Substitutions in a nanobody designed against Jumonji domain containing 8

The target, Jumonji domain containing 8 from Neognathae (possibly a single domain of it): MEQLNGAVAFGIAGSGSGVPFHWHGPGYSEVIFGRKRWFLYPPDKTPHFHPNETTLAWLHHTYPALPLAERPLECTLRPGEVLYFPDRWWHATLNLDTSVFISTFLG

The starting nanobody: QVQLAESGGGLVQPGGSLRLSCSASGGFSSFLLVGWYRQAPGKQRELVASILPLSDGDTNYADSVKGRFTISRDNVEKRVYLEMNNLKPEDTAVYYCNAHRDSDEYWGQGTQVTVSS

Structure prediction before any mutation:
Amino acid sequence: MEQLNGAVAFGIAGSGSGVPFHWHGPGYSEVIFGRKRWFLYPPDKTPHFHPNETTLAWLHHTYPALPLAERPLECTLRPGEVLYFPDRWWHATLNLDTSVFISTFLG
Amino acid sequence: QVQLAESGGGLVQPGGSLRLSCSASGGFSSFLLVGWYRQAPGKQRELVASILPLSDGDTNYADSVKGRFTISRDNVEKRVYLEMNNLKPEDTAVYYCNAHRDSDEYWGQGTQVTVSS
């Protein structure tokens, strides 16, 4: 079994903020306070998004026009829950409340 | 299955006001995104305004309606409203409520708004 040691990122961000679609190595994300909505695609399914578009703008303008087959996996992460993002999975986030969160990057 | 119902359409003179209402059984608190769309004859359906009920109600508007239209929600009445002020003939269309929950999409049947002398 690979022993995983990674960087930890701590953040506080307001409602409506988030990170647009990107991918990187695997990790865990958890919310200490607030709620964070995640949008995910597997590595072989490139999301339709514009590079300068915030997640909020994408949600208002692009998300509703997506064909059924191109809609993301979605979940809302709440305090006491942990989300594992696998290697090279696309993800974007939207803070539904002012949120305090920690991400641990495993590789 | 969620059922969306619109109301509040009608005939109004230029410069007038209307308030559209959209209701959903069980309300909107679990919906990620609710929007008002409109479609004039021979035109594509276009977004007018949208709101994020699941968050603290972030809103967005088409440029053509900014400053004149306001989208809002009322959790007690279980409705999303579109307040339309200073109406113009080019606002004439069928207006539709649209809502997204957990990758499911729902549409209302539409309500006619006619802005005409």

The site combined a helical stretch of the target (L56, L59, H60, H61, Y63 and P64) with strand residues (G16, R37, F39, E74, L94 and N95) and nearby loops carrying S15, R35, R71 and L96. At the start, the nanobody's CDR1 lay against F39 and the helix, CDR2 ran from the helix to L96, and CDR3 met Y63, R37 and R71. Both chains are numbered sequentially, so nanobody positions follow no antibody scheme. All the structures and outcomes here were computed, and none was measured in an experiment.

The first mutant, S50P in CDR2, was predicted to weaken binding severely. The serine had formed a hydrogen bond with target H60, and with proline the nanobody could not be placed reliably. Proline has no hydroxyl and restricts the backbone, and either could have mattered.

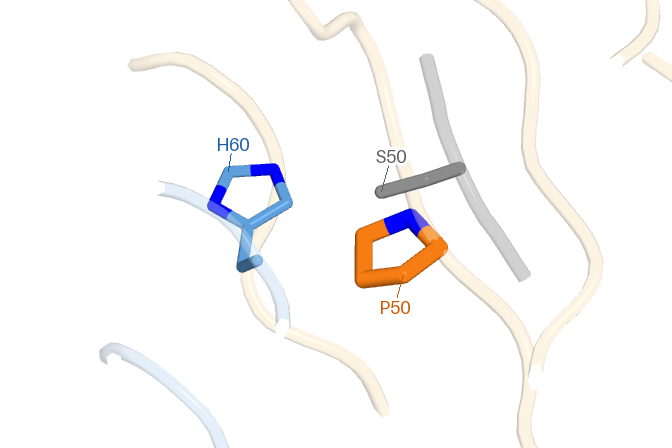
S50P beside target H60, with the old side chain in gray, the new one in orange and the target in blue. Dashes in these pictures mark polar contacts in a single prediction; the text counts only contacts that most of the models share.

S103G, in CDR3, ranked higher than the starting design. The serine had hydrogen-bonded to the backbone of target P72 and, through its own backbone, to R71, whereas glycine only grazed Y63, R71 and E74. These contacts do not explain the gain, though glycine may have let the loop turn more comfortably. This became the best design so far.

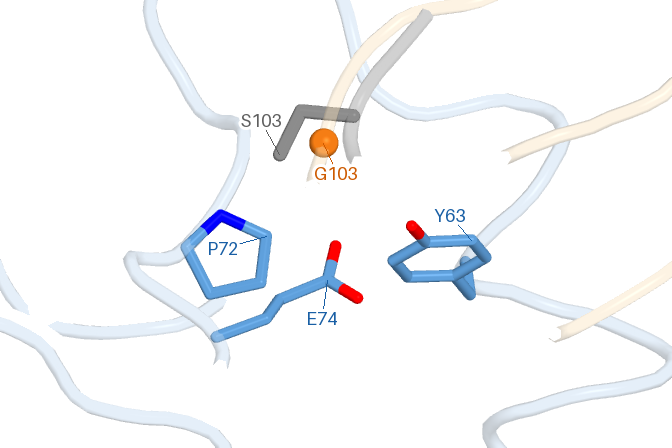
S103G with target Y63, P72 and E74.

Adding D56G in CDR2 was predicted to be advantageous. The aspartate had only brushed target L96, the glycine was just as marginal against S15, and nanobody L54 lost its backbone hydrogen bond to target R35. Any benefit presumably came from loop flexibility or the removal of an unpaired charge. Both glycines were carried forward.

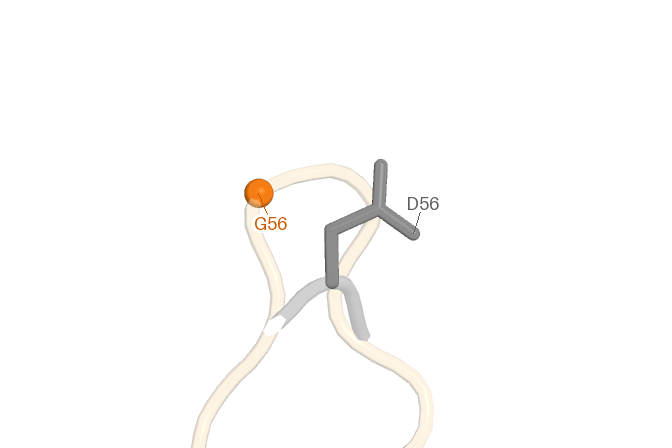
D56G, with no target residue near enough to be drawn.

The CDR3 mutant H100L was expected to be a much weaker binder than the best design so far. Both histidine and leucine packed against target Y63, so the contacts give no clear cause. A flat, polar ring may suit the tyrosine better than a branched aliphatic group.

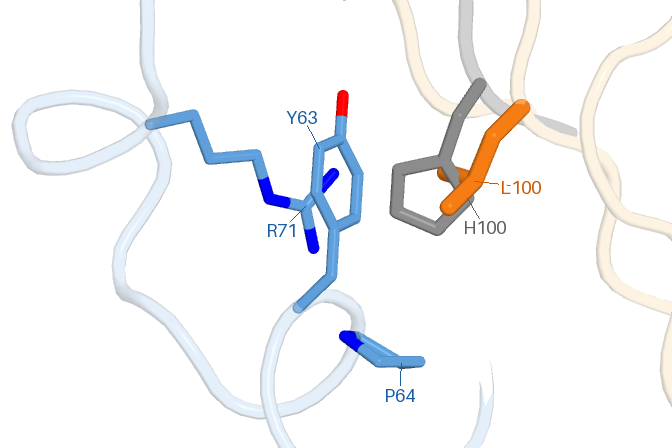
H100L with target Y63, P64 and R71.

D58G, in CDR2, was predicted to be very damaging. In the best design so far, the aspartate lay against target L56 and H60 and hydrogen-bonded to H60. Glycine made a backbone hydrogen bond to H60 but gave up the packing, which suggests that the helix needed a side chain resting on it here.

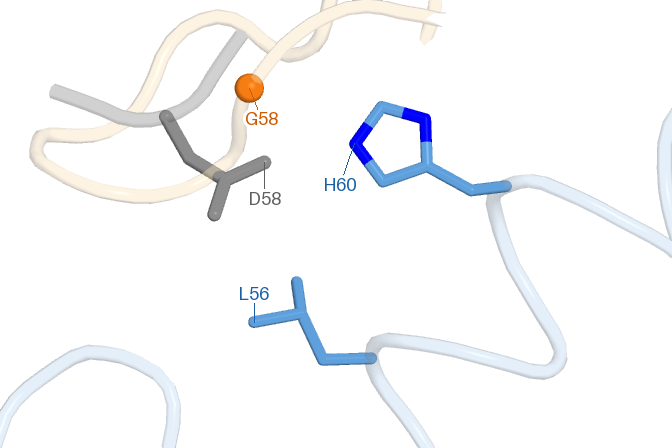
D58G with target L56 and H60.

Serine at the same position, D58S, also ranked lower, though by less. It kept the contact with target L56 and a hydrogen bond to H60, but no longer packed against that histidine. The order of aspartate, serine and glycine fits the idea that fuller coverage of these helix residues helped.

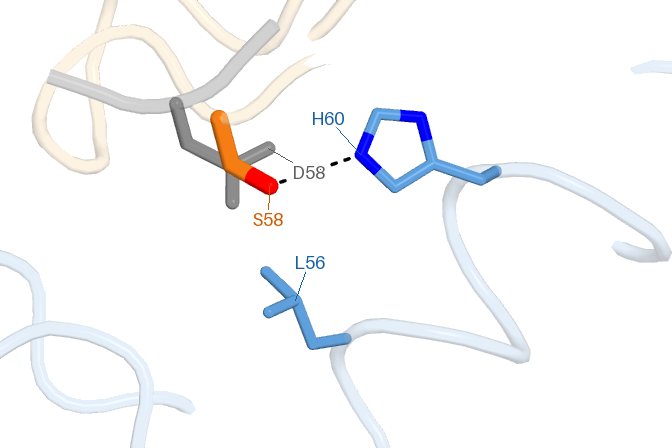
D58S with target L56 and H60.

The reversion G103S underperformed in silico. With G56 present, the backbone of G103 had been hydrogen-bonding to target E74, while the restored serine only skimmed R71, P72 and E74. Glycine was thus preferred in both backgrounds, perhaps because it let the main chain approach the target.

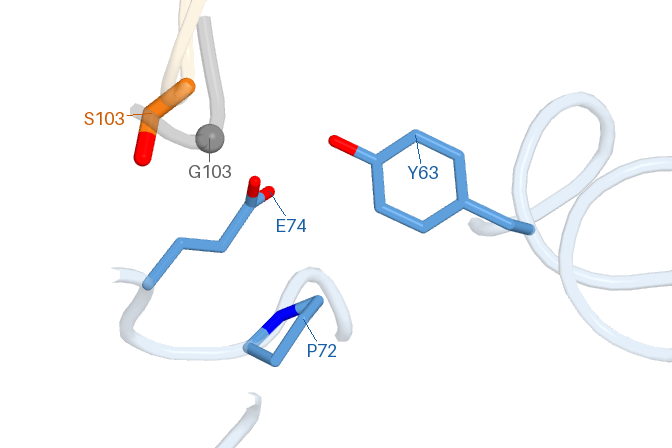
G103S with target Y63, P72 and E74.

S50A was predicted to weaken binding sharply. As with proline, no dependable pose emerged. Alanine removes the hydroxyl without proline's backbone restriction, so the simplest reading of both mutants is that the hydrogen bond to target H60 mattered.

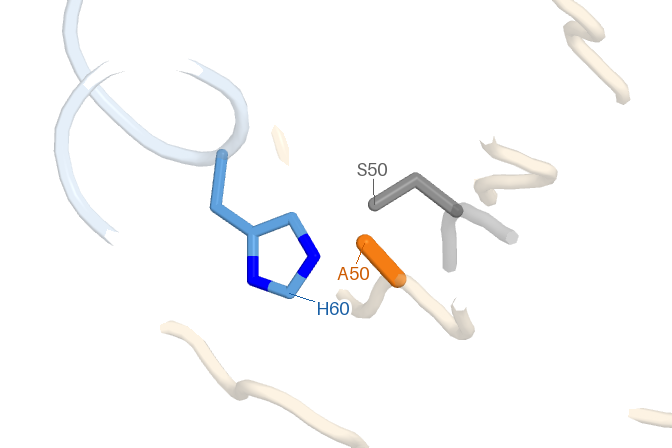
S50A beside target H60.

In CDR3, D102G ranked below the best design so far. The aspartate had formed a salt bridge with target R37, which glycine scarcely reached. Nanobody L54 regained its backbone hydrogen bond to R35, but that apparently did not make up for the lost charge pair.

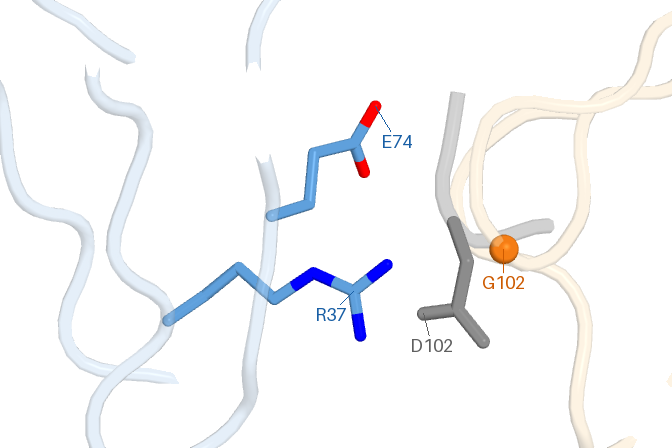
D102G with target R37 and E74.

The CDR1 substitution L32T was expected to give a weaker binder. Leucine had packed against target R37, F39 and L59. Threonine hydrogen-bonded to R37 and E74 and lay against F39 and Y63. In CDR2, L54 also picked up target L94, and S55 formed hydrogen bonds to S15 and L96. Since the mutant ranked lower despite these additions, the larger nonpolar side chain probably suited the patch around F39 better.

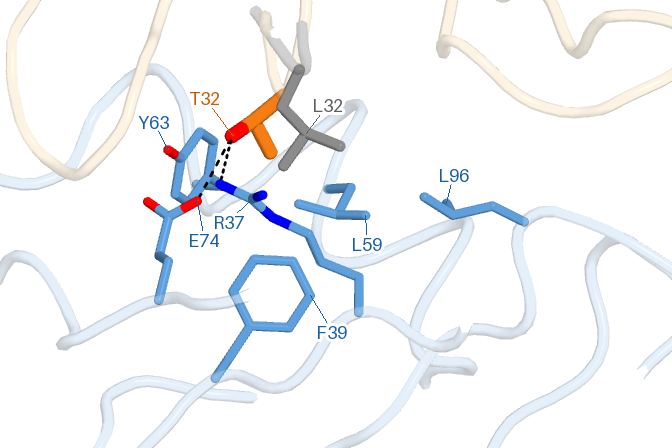
L32T with target R37, F39, L59, Y63, E74 and L96.

H100D underperformed badly in silico. Histidine had rested on target Y63, and with aspartate the complex could not be modelled with confidence. Neither a hydrophobic nor an acidic replacement had worked, which points to a preference for the ring, though no other aromatic residue was tried.

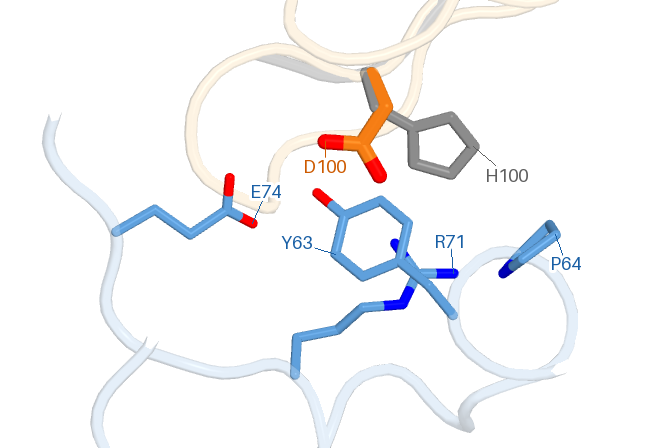
H100D laid onto the earlier design's pose, with target Y63, P64, R71 and E74.

The charge reversal D102K was predicted to be severely damaging. It yielded no trustworthy pose to inspect, but in the earlier arrangement it would have replaced the salt bridge with a positive charge facing target R37. Repulsion is a plausible cause.

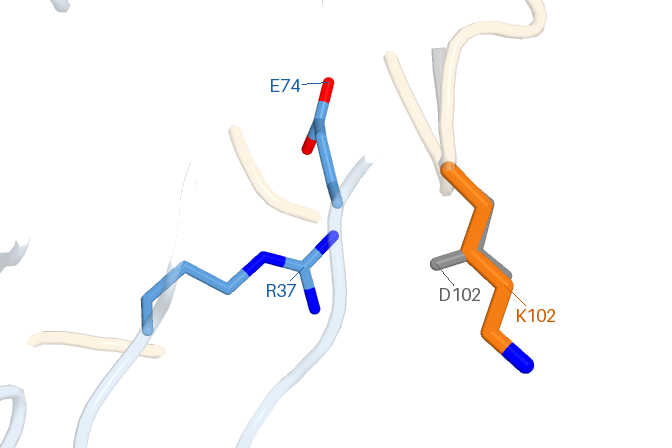
D102K laid onto the earlier design's pose, with target R37 and E74.

D102A also ranked far lower. Like glycine, alanine made only a glancing contact with target R37, and the backbone bond from nanobody L54 to R35 returned. Every replacement at 102 removed the carboxylate and every one fared worse, which argues for the salt bridge. The contacts do not show why alanine cost more than glycine.

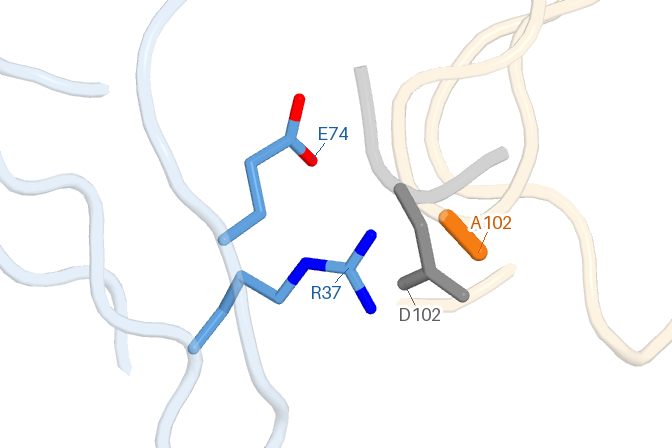
D102A with target R37 and E74.

L52F, in CDR2, was predicted to weaken binding greatly. Leucine had sat on target L59 and H60, whereas phenylalanine lay against R37, L59 and Y63 in a shifted pose. Nanobody L33 came away from target P64, and D58 lost its hydrogen bond to H60. The ring was probably too large to fit without displacing the nanobody along the helix.

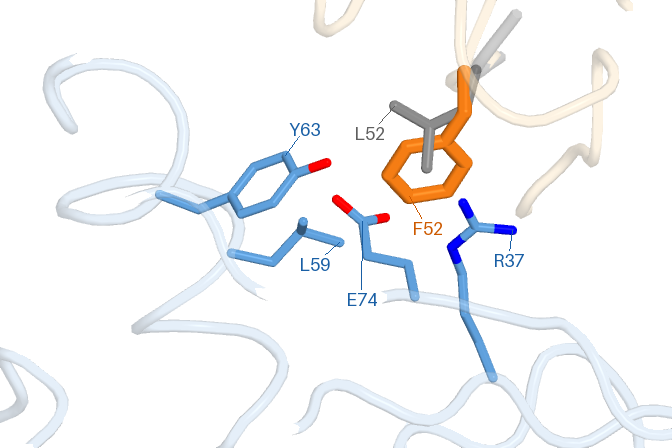
L52F with the old binder laid onto the new pose, showing target R37, L59, Y63 and E74.

G103V was expected to be a far weaker binder. The backbone hydrogen bond at this position switched from target E74 to R71, while the backbones of nanobody L54 and D102 gained bonds to R35 and Y63, respectively. A β-branched residue may have strained a turn that glycine adopted easily, consistent with the milder penalty for serine.

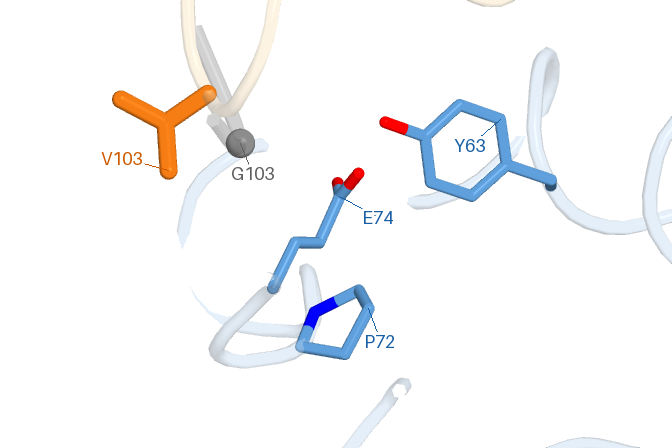
G103V with target Y63, P72 and E74.

In CDR2, L54F ranked lower. Leucine had packed against target G16 and L96. Phenylalanine exchanged G16 for L94, and nanobody D58 lost contact with target L56. The ring found hydrophobic partners, but its bulk may have disturbed the rest of the loop.

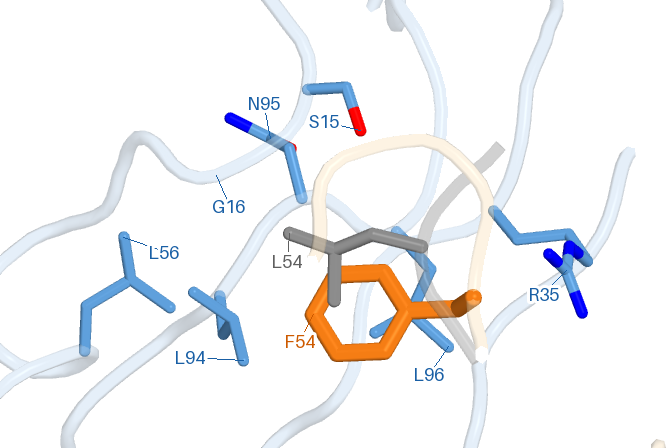
L54F with target S15, G16, R35, L56, L94, N95 and L96.

L54T was predicted to strengthen binding. Threonine also traded target G16 for L94 while keeping L96, and the neighboring S55 now hydrogen-bonded to target S15 and the backbone of L96. These gains came with the loss of the contact between L32 and target L59 and of the bond between D58 and H60. Because phenylalanine touched the same leucines, the advantage probably lay in a smaller side chain letting the loop settle. Similar S55 bonds had appeared with L32T, so they did not guarantee a gain. This became the best design so far.

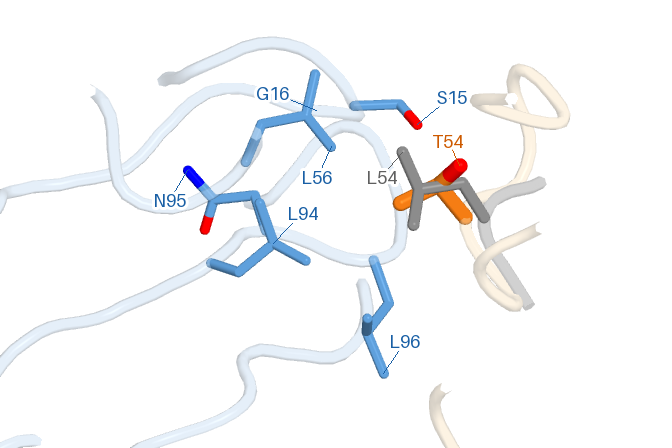
L54T with target S15, G16, L56, L94, N95 and L96.

T54Y was then predicted to be highly damaging. Threonine had fitted against target L94 and L96, but with tyrosine no reliable pose was found. Together with phenylalanine, this suggests that there was too little room for an aromatic ring.

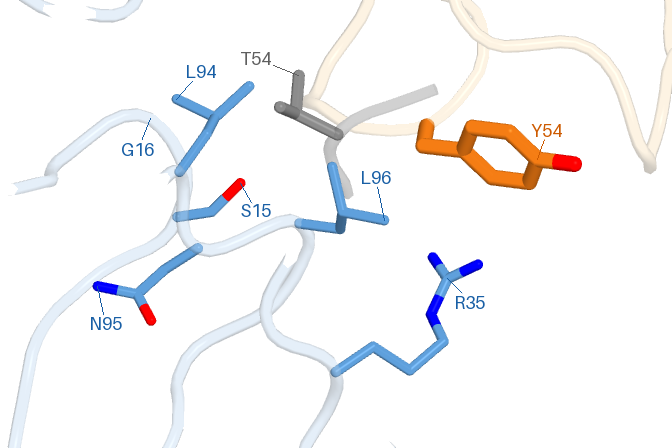
T54Y with target S15, G16, R35, L94, N95 and L96.

The best design overall carried L54T, D56G and S103G: QVQLAESGGGLVQPGGSLRLSCSASGGFSSFLLVGWYRQAPGKQRELVASILPTSGGDTNYADSVKGRFTISRDNVEKRVYLEMNNLKPEDTAVYYCNAHRDGDEYWGQGTQVTVSS

It ranked far above the starting design, and its interface was predicted with confidence. The backbones of nanobody P53 and G56 hydrogen-bonded to target R35 and S15, respectively, and that of G103 reached both R71 and E74.

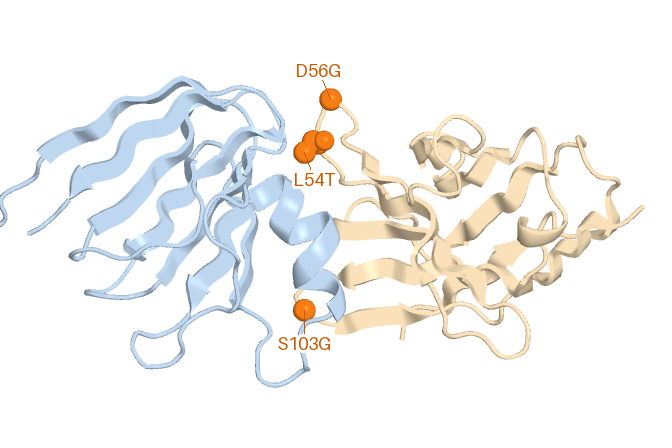
The final complex, with the target in pale blue, the nanobody in pale orange and the side chains that differ from the start as orange spheres.

Along the target's helix, the predictions favor a nanobody with serine at 50 to hydrogen-bond to H60, leucine at 52 on L56, L59 and H60, aspartate at 58 against L56, and histidine at 100 on Y63. They also favor leucine at 32 over F39 and an acidic side chain at 102 to pair with R37. Nanobody L33 on P64, N60 on H60 and the salt bridge from E105 to R71 persisted but were never tested by substitution. At the loop tips the preference is for small residues: threonine at 54 against L94 and L96, and glycine at 56 and 103, where the main chain makes the contacts. The changes to avoid, on these predictions, are aromatic rings at 52 or 54, a side chain at 103, loss of the hydroxyl at 50 or the ring at 100, a smaller residue at 32 or 58, and a neutral or positive residue facing R37 at 102.